# Editing a nanobody against a NusG-like protein

The target is a NusG-like protein from Acidobacteriota, or possibly one domain of it.

Target sequence: MYAATKPLPWFALRVRARSAKTTATLLGHKGYEWFLPLYKSKRRWSDRVKELELPLFPGYLFCRLDLDNRLPVLQTPGVVNIVGIGKTPIPLEDEEISAIQCIVKSGLSAQPWPFLQLGQQVRIDRGPLSGLEGIVVHLKSQHRLVVSIKLLERSVAVEIEAGWVMALRP

Starting nanobody: QVKLEESGGGLVQAGGSLRLSCAASGRTFSINLMGWFRQTPGKERELVAAISSSGGTAHYADSVKGRFTISRDNAKSTVYLQMNSLKPEDTAVYYCAADRLGFGSQYWGPGTQVTVSS

In silico complex, binder last:
């Protein structure tokens, strides 16, 4: 591709319960770029463990859109509104969405996390998350990188290796 | 319930500066987003600037980028709009707004007049 135009901003859509995948499919048919970050969660049943795909941001779906042409998004079944103040949508930071996309692509163990604003800031130097920034959390023998979508006040934690961050090495 | 009250409006010469304040009272810890809108007669309110509760995310209308700065003091439940290099086109009633993400609840102040003379 030779076009040098800036991509449209990301927005968070509030979606009705249990409708995120269907809504994403409908937006895709309309030509929108969407992102529904999922993670795998295991549940124990009497004789087996069942693996489920759950949203990292329940009730939200991310979509690049042009605010001047927002009506087809708003008319899509399952869309409640576009996150903002009043009737004015507010775009998300591209870096925040890119970080979540990187985490999902990596296949590393990730999960929703309580919103975290303060802590040891790090940048990942090695591994599949190289270049990402976030807050490192140490829990028992595990290290996690916490990234956030600040507009939503929601976070995601992903398991990392100590060697991926120089500050985590003795 | 949240109540918002703006202050700091007034008359200023083009090229001048004003600082608007919006004090929030009531159950303010539940507010996730605050911002400033402006309205001229016969037009809808337009967003000027918004800021998240963390203060880490600020958004501006294109018409004010580089001239206006939004900031927030969560300890005082107050949001500020520093308006520099004012133009006659900035003349409007400025409204403070607050919103709770996830519920669509929104609160408005009564507005403060800003008038920029040429």
């Amino acid at each position: 591709m030779y076009a040098a135009t800036k991509p449209l901003p990301w927005f968070a859509l509030r979606v009705r319960a249990r409708s995120a995948k269907t809504t994403a499919t409908l937006l895709g048919h309309k030509g929108y770029e969407w992102f529904l970050p999922l993670y795998k969660s295991k549940r124990r049943w009497s004789d087996r463990v069942k693996e489920l795909e759950l949203p990292l941001f329940p009730g939200y779906l991310f979509c690049r859109l042009d605010l001047d042409n927002r009506l087809p998004v708003l008319q899509t079944p399952g869309v409640v509104n576009i996150v903002g103040i009043g009737k004015t949508p507010i775009p998300l930071e591209d870096e925040e969405i890119s970080a979540i996309q990187c985490i999902v692509k990596s296949g590393l163990s990730a999960q929703p996390w309580p919103f975290l604003q303060l802590g040891q800031q790090v940048r990942i130097d090695r591994g599949p998350l190289s270049g990402l920034e976030g807050i490192v959390v140490h829990l028992k023998s595990q290290h996690r990188l916490v990234v956030s979508i600040k507009l939503l006040e929601r976070s995601v934690a992903v398991e990392i290796e100590a060697g991926w961050v120089m500050a985590l090495r003795p | 319930q949240v109540k918002l009250e703006e202050s700091g409006g007034g008359l200023v010469q083009a090229g001048g500066s004003l600082r608007l304040s919006c004090a929030a009272s009531g159950r303010t810890f539940s507010i996730n987003l605050m911002g400033w809108f402006r309205q001229t007669p016969g037009k809808e309110r337009e967003l000027v600037a918004a800021i998240s509760s963390s203060g880490g995310t600020a958004h501006y209308a294109d018409s004010v980028k580089g001239r206006f700065t939004i900031s927030r003091d969560n300890a005082k439940s107050t949001v500020y709009l520093q308006m520099n290099s004012l133009k006659p086109e900035d003349t409007a009633v400025y409204y403070c707004a607050a919103d709770r993400l996830g519920f669509g609840s929104q609160y408005w102040g009564p507005g403060t007049q800003v008038t920029v003379s040429s």

The target's site includes a loop stretch from Val83 to Glu93 and a short helix from Lys150 to Leu152, along with Arg14, Phe115, Gln117 and Glu153. Numbering runs sequentially along each chain, without an antibody scheme.

All structures and binding outcomes here are computed predictions, not laboratory measurements. Each mutant is built on the best design so far, called the reference, and compared with it.

## F103T

Does F103T affect how the nanobody binds?

Prediction: It seems to, and binding improves.

In the binder's CDR3, Phe103 grazes the target's Arg14, while the smaller, polar threonine grazes Asn81 instead. Such faint contacts don't explain the gain. F103T joins the reference.

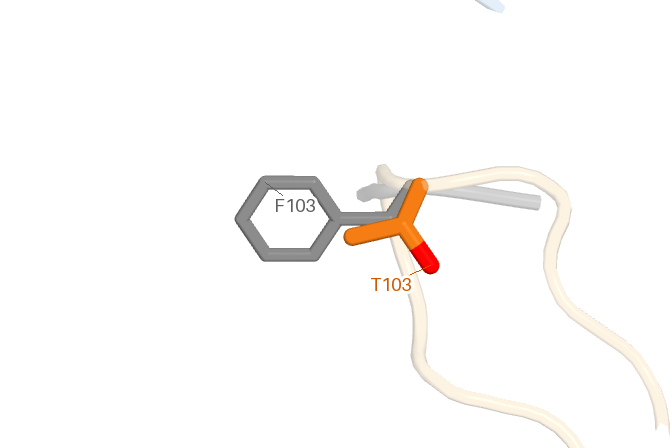
F103T, with the old binder overlaid on the new pose, old side chain gray and new orange; target residues, blue elsewhere, are too distant to appear. The close-ups each come from a single predicted structure, whose polar contacts are dashed; the discussion ignores those that don't recur across predictions.

## G102Y

Is G102Y a gain or a loss for binding?

Prediction: Seemingly a loss.

Gly102 in CDR3 brushes the target's Arg14 and Asn81, and tyrosine only brushes Arg14. The binder's Thr57 gains a hydrogen bond to the target's Lys150 backbone, but framework Leu47 leaves target Thr88. The ring may shift the binder without finding a useful surface. Glycine stays.

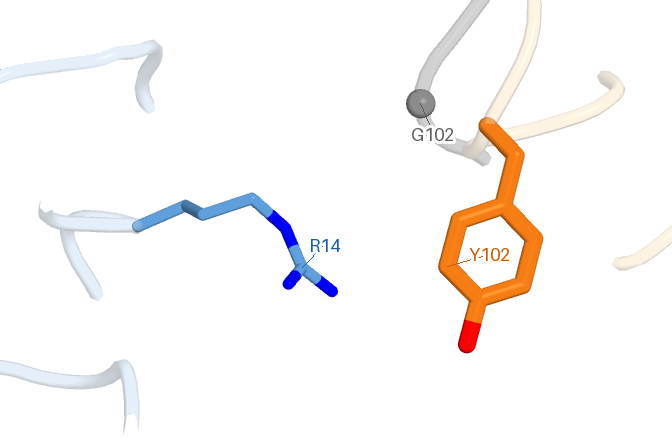
G102Y near target Arg14, with the old binder overlaid on the new pose.

## S53Y

Does S53Y help or hurt?

Prediction: It hurts.

Ser53 in CDR2 hydrogen-bonds to the target's Glu153, which tyrosine hardly reaches. The binder's Leu47 again loses target Thr88, suggesting that the ring is too bulky to sit here without disturbing the fit. The edit is dropped.

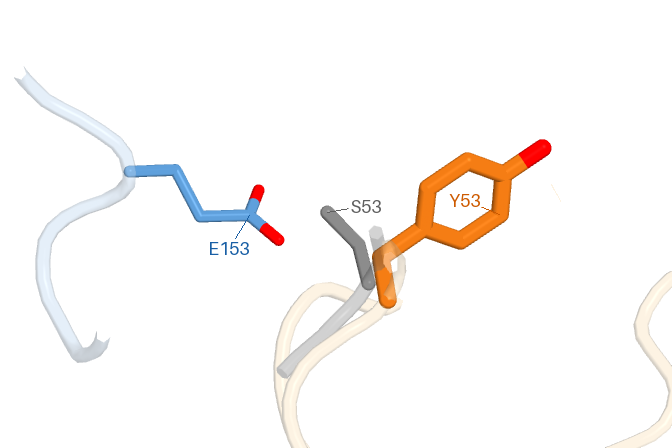
S53Y beside target Glu153.

## S52R/S54T

How does S52R/S54T compare with the reference?

Prediction: It probably falls far short.

In the reference's CDR2, Ser52 lightly touches the target's Lys150 and Glu153. Ser54 rests against target Phe115 and Gln117, and its backbone hydrogen-bonds to Glu153. The mutant has no reliable pose. Either the long arginine or the branched threonine could crowd this patch, and neither is kept.

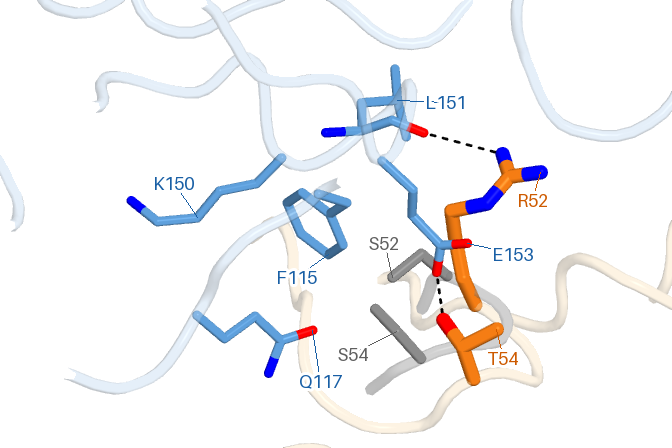
S52R/S54T with target Phe115, Gln117, Lys150, Leu151 and Glu153.

## A97W

Does A97W change binding?

Prediction: It seems to, and binding weakens sharply.

Ala97, at the base of CDR3, just reaches the target's Ile85. With tryptophan, no dependable complex emerges. The binder's Leu33, Phe37 and Asp99 already surround Ile85, so there may be no room for a large ring. Alanine stays.

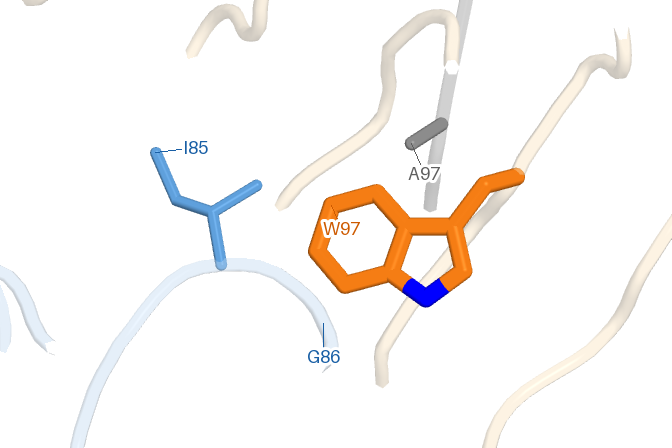
A97W next to target Ile85 and Gly86.

## D99R/L101G

Does D99R/L101G come out ahead or behind?

Prediction: Seemingly far behind.

In CDR3, Asp99 lies against the target's Ile85 and hydrogen-bonds to the Gly86 backbone, while Leu101 skims target Arg14, Tyr60, Val83 and Gly84. The mutant's placement is uncertain. Arginine removes a hydrogen-bond acceptor and glycine removes a hydrophobic side chain, so either could be responsible. Both are discarded.

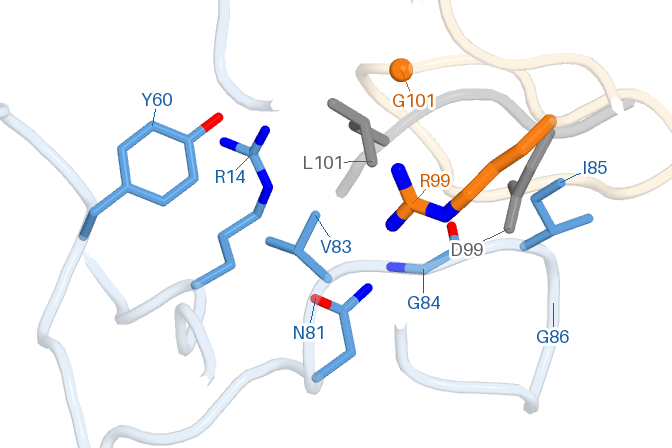
D99R/L101G overlaid on the earlier pose, with target Arg14, Tyr60, Asn81 and Val83 through Gly86.

## G56N

Is G56N helpful or harmful?

Prediction: Harmful.

Gly56 in CDR2 has only a glancing contact with the target's Lys150. Asparagine settles against target Gln117 and hydrogen-bonds to it. That looks attractive, so the contacts don't account for the loss. The reference is unchanged.

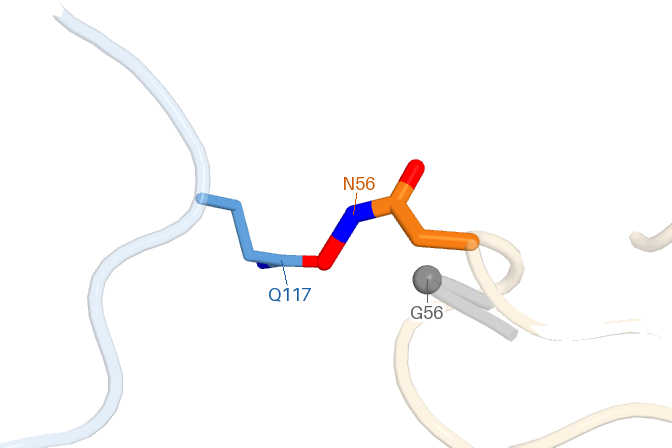
G56N beside target Gln117.

## G35S/G55D

How does G35S/G55D measure up to the reference?

Prediction: It probably underperforms by a wide margin.

Gly35 in CDR1 grazes the target's Ile85, and Gly55 in CDR2 has no consistent partner. The mutant cannot be placed with confidence. Glycine fits tight spaces and unusual backbone angles, which may matter at either position. Both glycines stay.

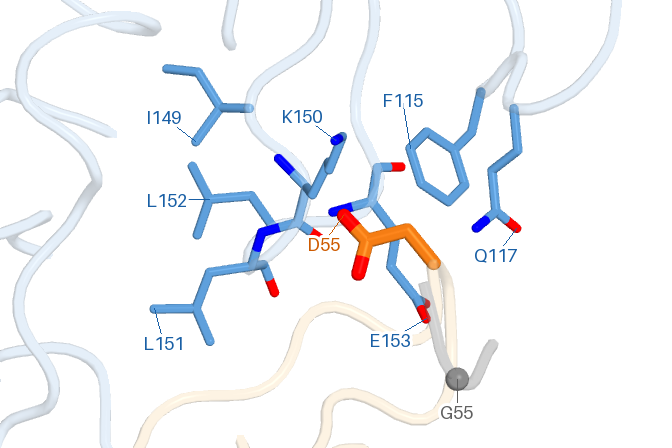
G55D overlaid on the earlier pose, with target Phe115, Gln117 and Ile149 through Glu153.

## S53P

Does S53P make a difference to binding?

Prediction: It seems to, and binding improves greatly.

The binder trades Ser53's hydrogen bond to target Glu153 for proline packing against the same residue, and its Ala50 now meets target Ile90. Tyrosine also gave up that bond, but proline is compact and restricts the backbone, perhaps holding CDR2 in a shape that suits the site. S53P is carried forward.

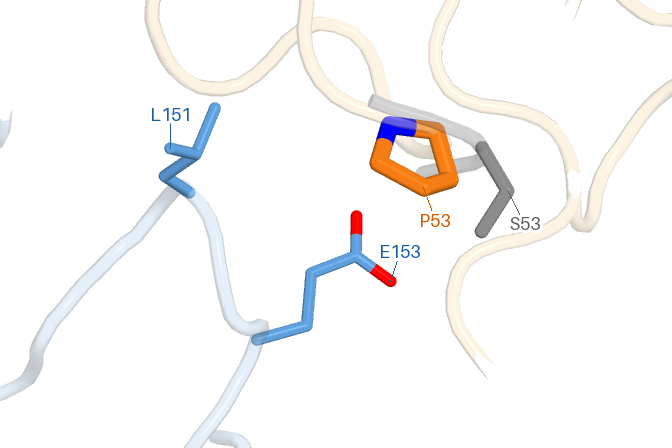
S53P with target Leu151 and Glu153.

## S54D

Is S54D a gain or a loss?

Prediction: Seemingly a large loss.

The binder's Ser54 now hydrogen-bonds to the target's Gln117 and Glu153, reaching Glu153 through both side chain and backbone. Aspartate merely leans on Gln117, and the binder's Thr57 loses target Lys150 and Leu151. Replacing a hydroxyl donor with a negative charge beside Glu153 probably pushes the loop away. Serine stays.

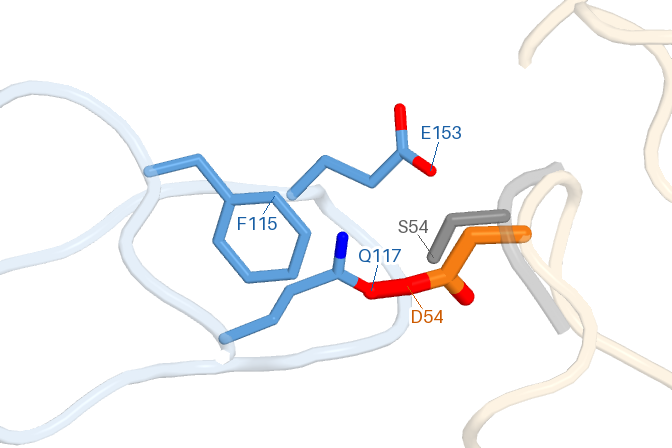
S54D with target Phe115, Gln117 and Glu153.

## D99E

Does D99E help or hurt?

Prediction: Neither.

Like aspartate, glutamate at this CDR3 position lies against the target's Ile85 and hydrogen-bonds to the Gly86 backbone. The binder's Leu47 loses target Ile90 at no apparent cost. Either acid seems able to do the job, and the reference keeps Asp99.

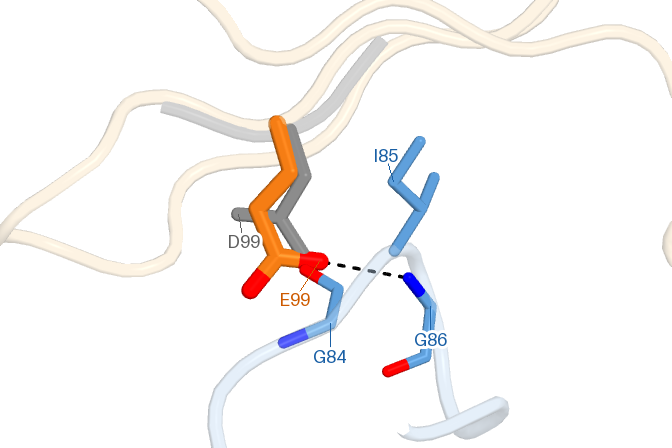
D99E along target Gly84, Ile85 and Gly86.

## G56S/G102E

How does G56S/G102E fare against the reference?

Prediction: It probably outperforms it.

In CDR2, Gly56 only skims the target's Gln117 and Lys150, whereas serine nestles against Phe115 and Lys150. In CDR3, Gly102 has no steady partner, and glutamate brushes target Arg14. The binder's Asp99 gains target Gly84, while Leu47 loses Ile90.

Snugger packing or a favorable charge near Arg14 could each contribute, and this mutant cannot separate them. Both edits enter the reference.

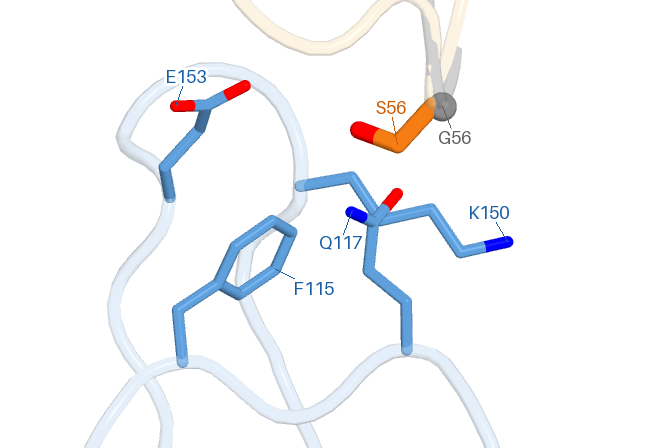
G56S with target Phe115, Gln117, Lys150 and Glu153.

## M34R/S56I

Does M34R/S56I alter binding?

Prediction: It seems to, and binding weakens.

Position 34 in CDR1 grazes the target's Ile85 as either methionine or arginine. The binder's Ile56 keeps serine's contacts with target Phe115 and Lys150 and adds Gln117. Target Leu151 gains the binder's Ser52 but loses Thr57.

Isoleucine may displace CDR2, or arginine may disturb a position that usually faces the nanobody's core. Neither is kept.

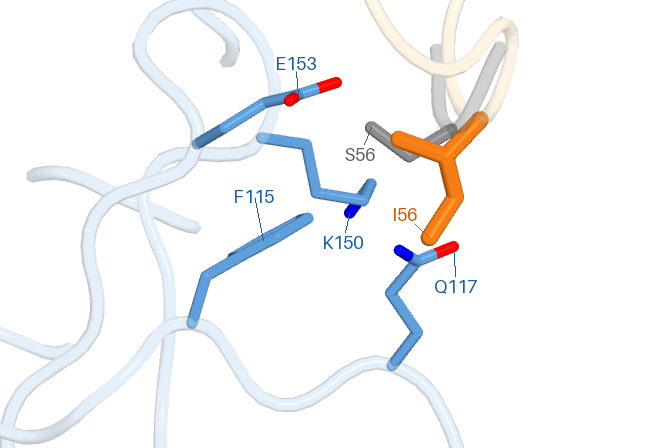
S56I with target Phe115, Gln117, Lys150 and Glu153.

## S52E

Is S52E a step forward or back for binding?

Prediction: Seemingly a long step back.

The binder's Ser52 sits just within reach of target Lys150, Leu151 and Glu153. Glutamate leaves no trustworthy pose. Its length may be a poor fit for this space, and its charge could repel Glu153. The edit is dropped.

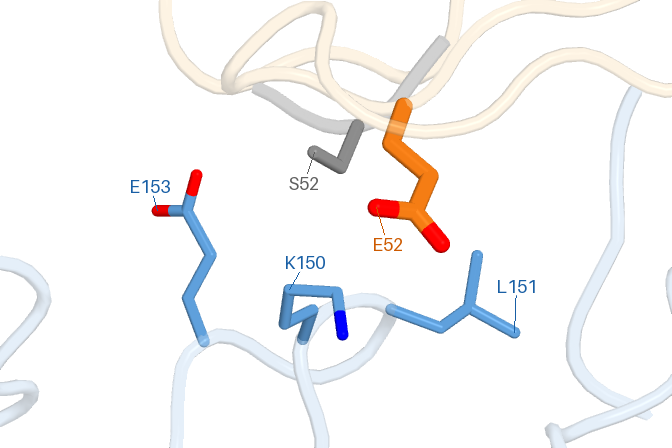
S52E near target Lys150, Leu151 and Glu153.

## S52R

Does S52R alone help or hurt?

Prediction: It hurts badly.

Arginine exchanges serine's light contacts for a salt bridge with the target's Glu93, and the binder's Leu47 and Ala97 pack against target Ile85. However, the binder's Ala50 leaves Ile90, and Ser54 loses its hydrogen bond to Gln117 and its backbone bond to Glu153.

With both charges faring poorly here, size is the likelier problem. This edit could also have been enough to sink S52R/S54T. Serine stays.

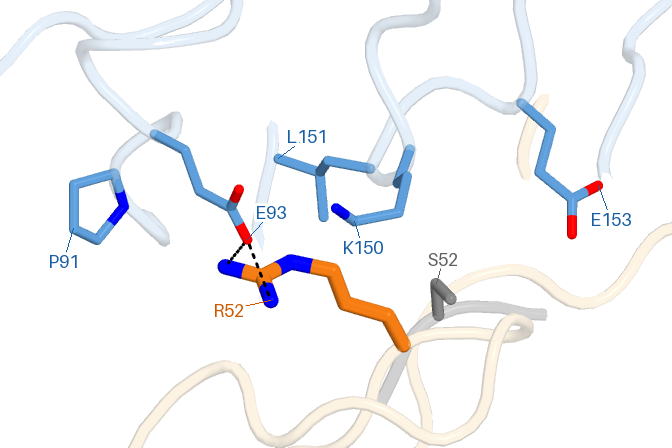
S52R with target Pro91, Glu93, Lys150, Leu151 and Glu153.

## P53S

How does P53S compare with the reference?

Prediction: It probably does much worse.

Restoring serine replaces proline's packing on target Glu153 with side-chain and backbone hydrogen bonds. Meanwhile, the binder's Ala50 loses target Ile90 and Asp99 loses Gly84. The reversal supports the idea that loop shape matters more here than hydrogen bonding. Proline stays.

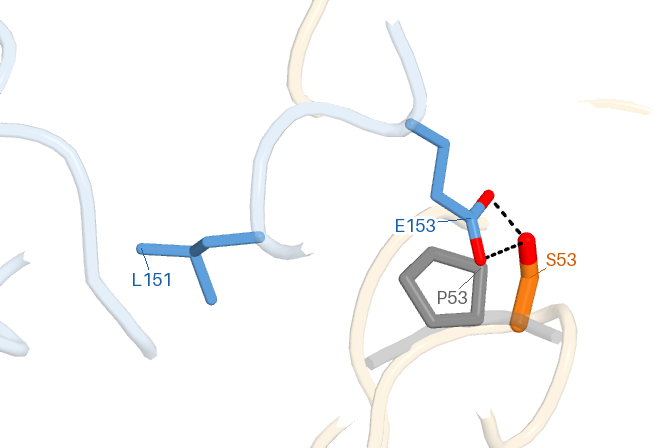
P53S with target Leu151 and Glu153.

## The best design

The best design carries S53P/G56S/G102E/F103T. It is predicted to bind far better than the starting nanobody, with a confidently modelled interface.

Final sequence: QVKLEESGGGLVQAGGSLRLSCAASGRTFSINLMGWFRQTPGKERELVAAISPSGSTAHYADSVKGRFTISRDNAKSTVYLQMNSLKPEDTAVYYCAADRLETGSQYWGPGTQVTVSS

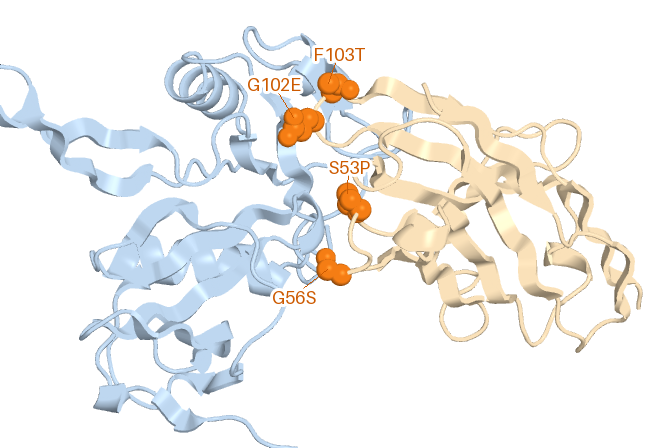
The final complex, with the target pale blue, the binder pale orange and the changed side chains as orange spheres.

## What this target wants

Along the target's Gly84 to Pro91 stretch, the predictions favor hydrophobic packing backed by an acid. The binder's Leu33 and Phe37 cover Ile85, Leu47 meets Thr88, and Ala50 and His59 meet Ile90, though none of these binder positions was varied. Aspartate or glutamate at binder position 99 hydrogen-bonds to the Gly86 backbone. In the final model, Asp99 also forms a salt bridge with target Arg14, and the binder's Leu101 packs against Leu152 while its backbone hydrogen-bonds to Arg14.

In CDR2, the predictions favor compact side chains: serine at 52, proline at 53 against target Glu153, and serine at 54 to hydrogen-bond with Gln117 and Glu153. The binder's Ser56 and Thr57 cover target Phe115, Lys150 and Leu151. In CDR3, threonine is preferred to phenylalanine at 103, while Glu102 is supported only together with Ser56.

The predictions argue against long, charged side chains at binder position 52, aspartate at 54, asparagine at 56, and the large rings tried at 53, 97 and 102. Replacing Gly35 and Gly55 together also looks risky. A new hydrogen bond or salt bridge is no guarantee of better predicted binding, especially when it costs existing contacts.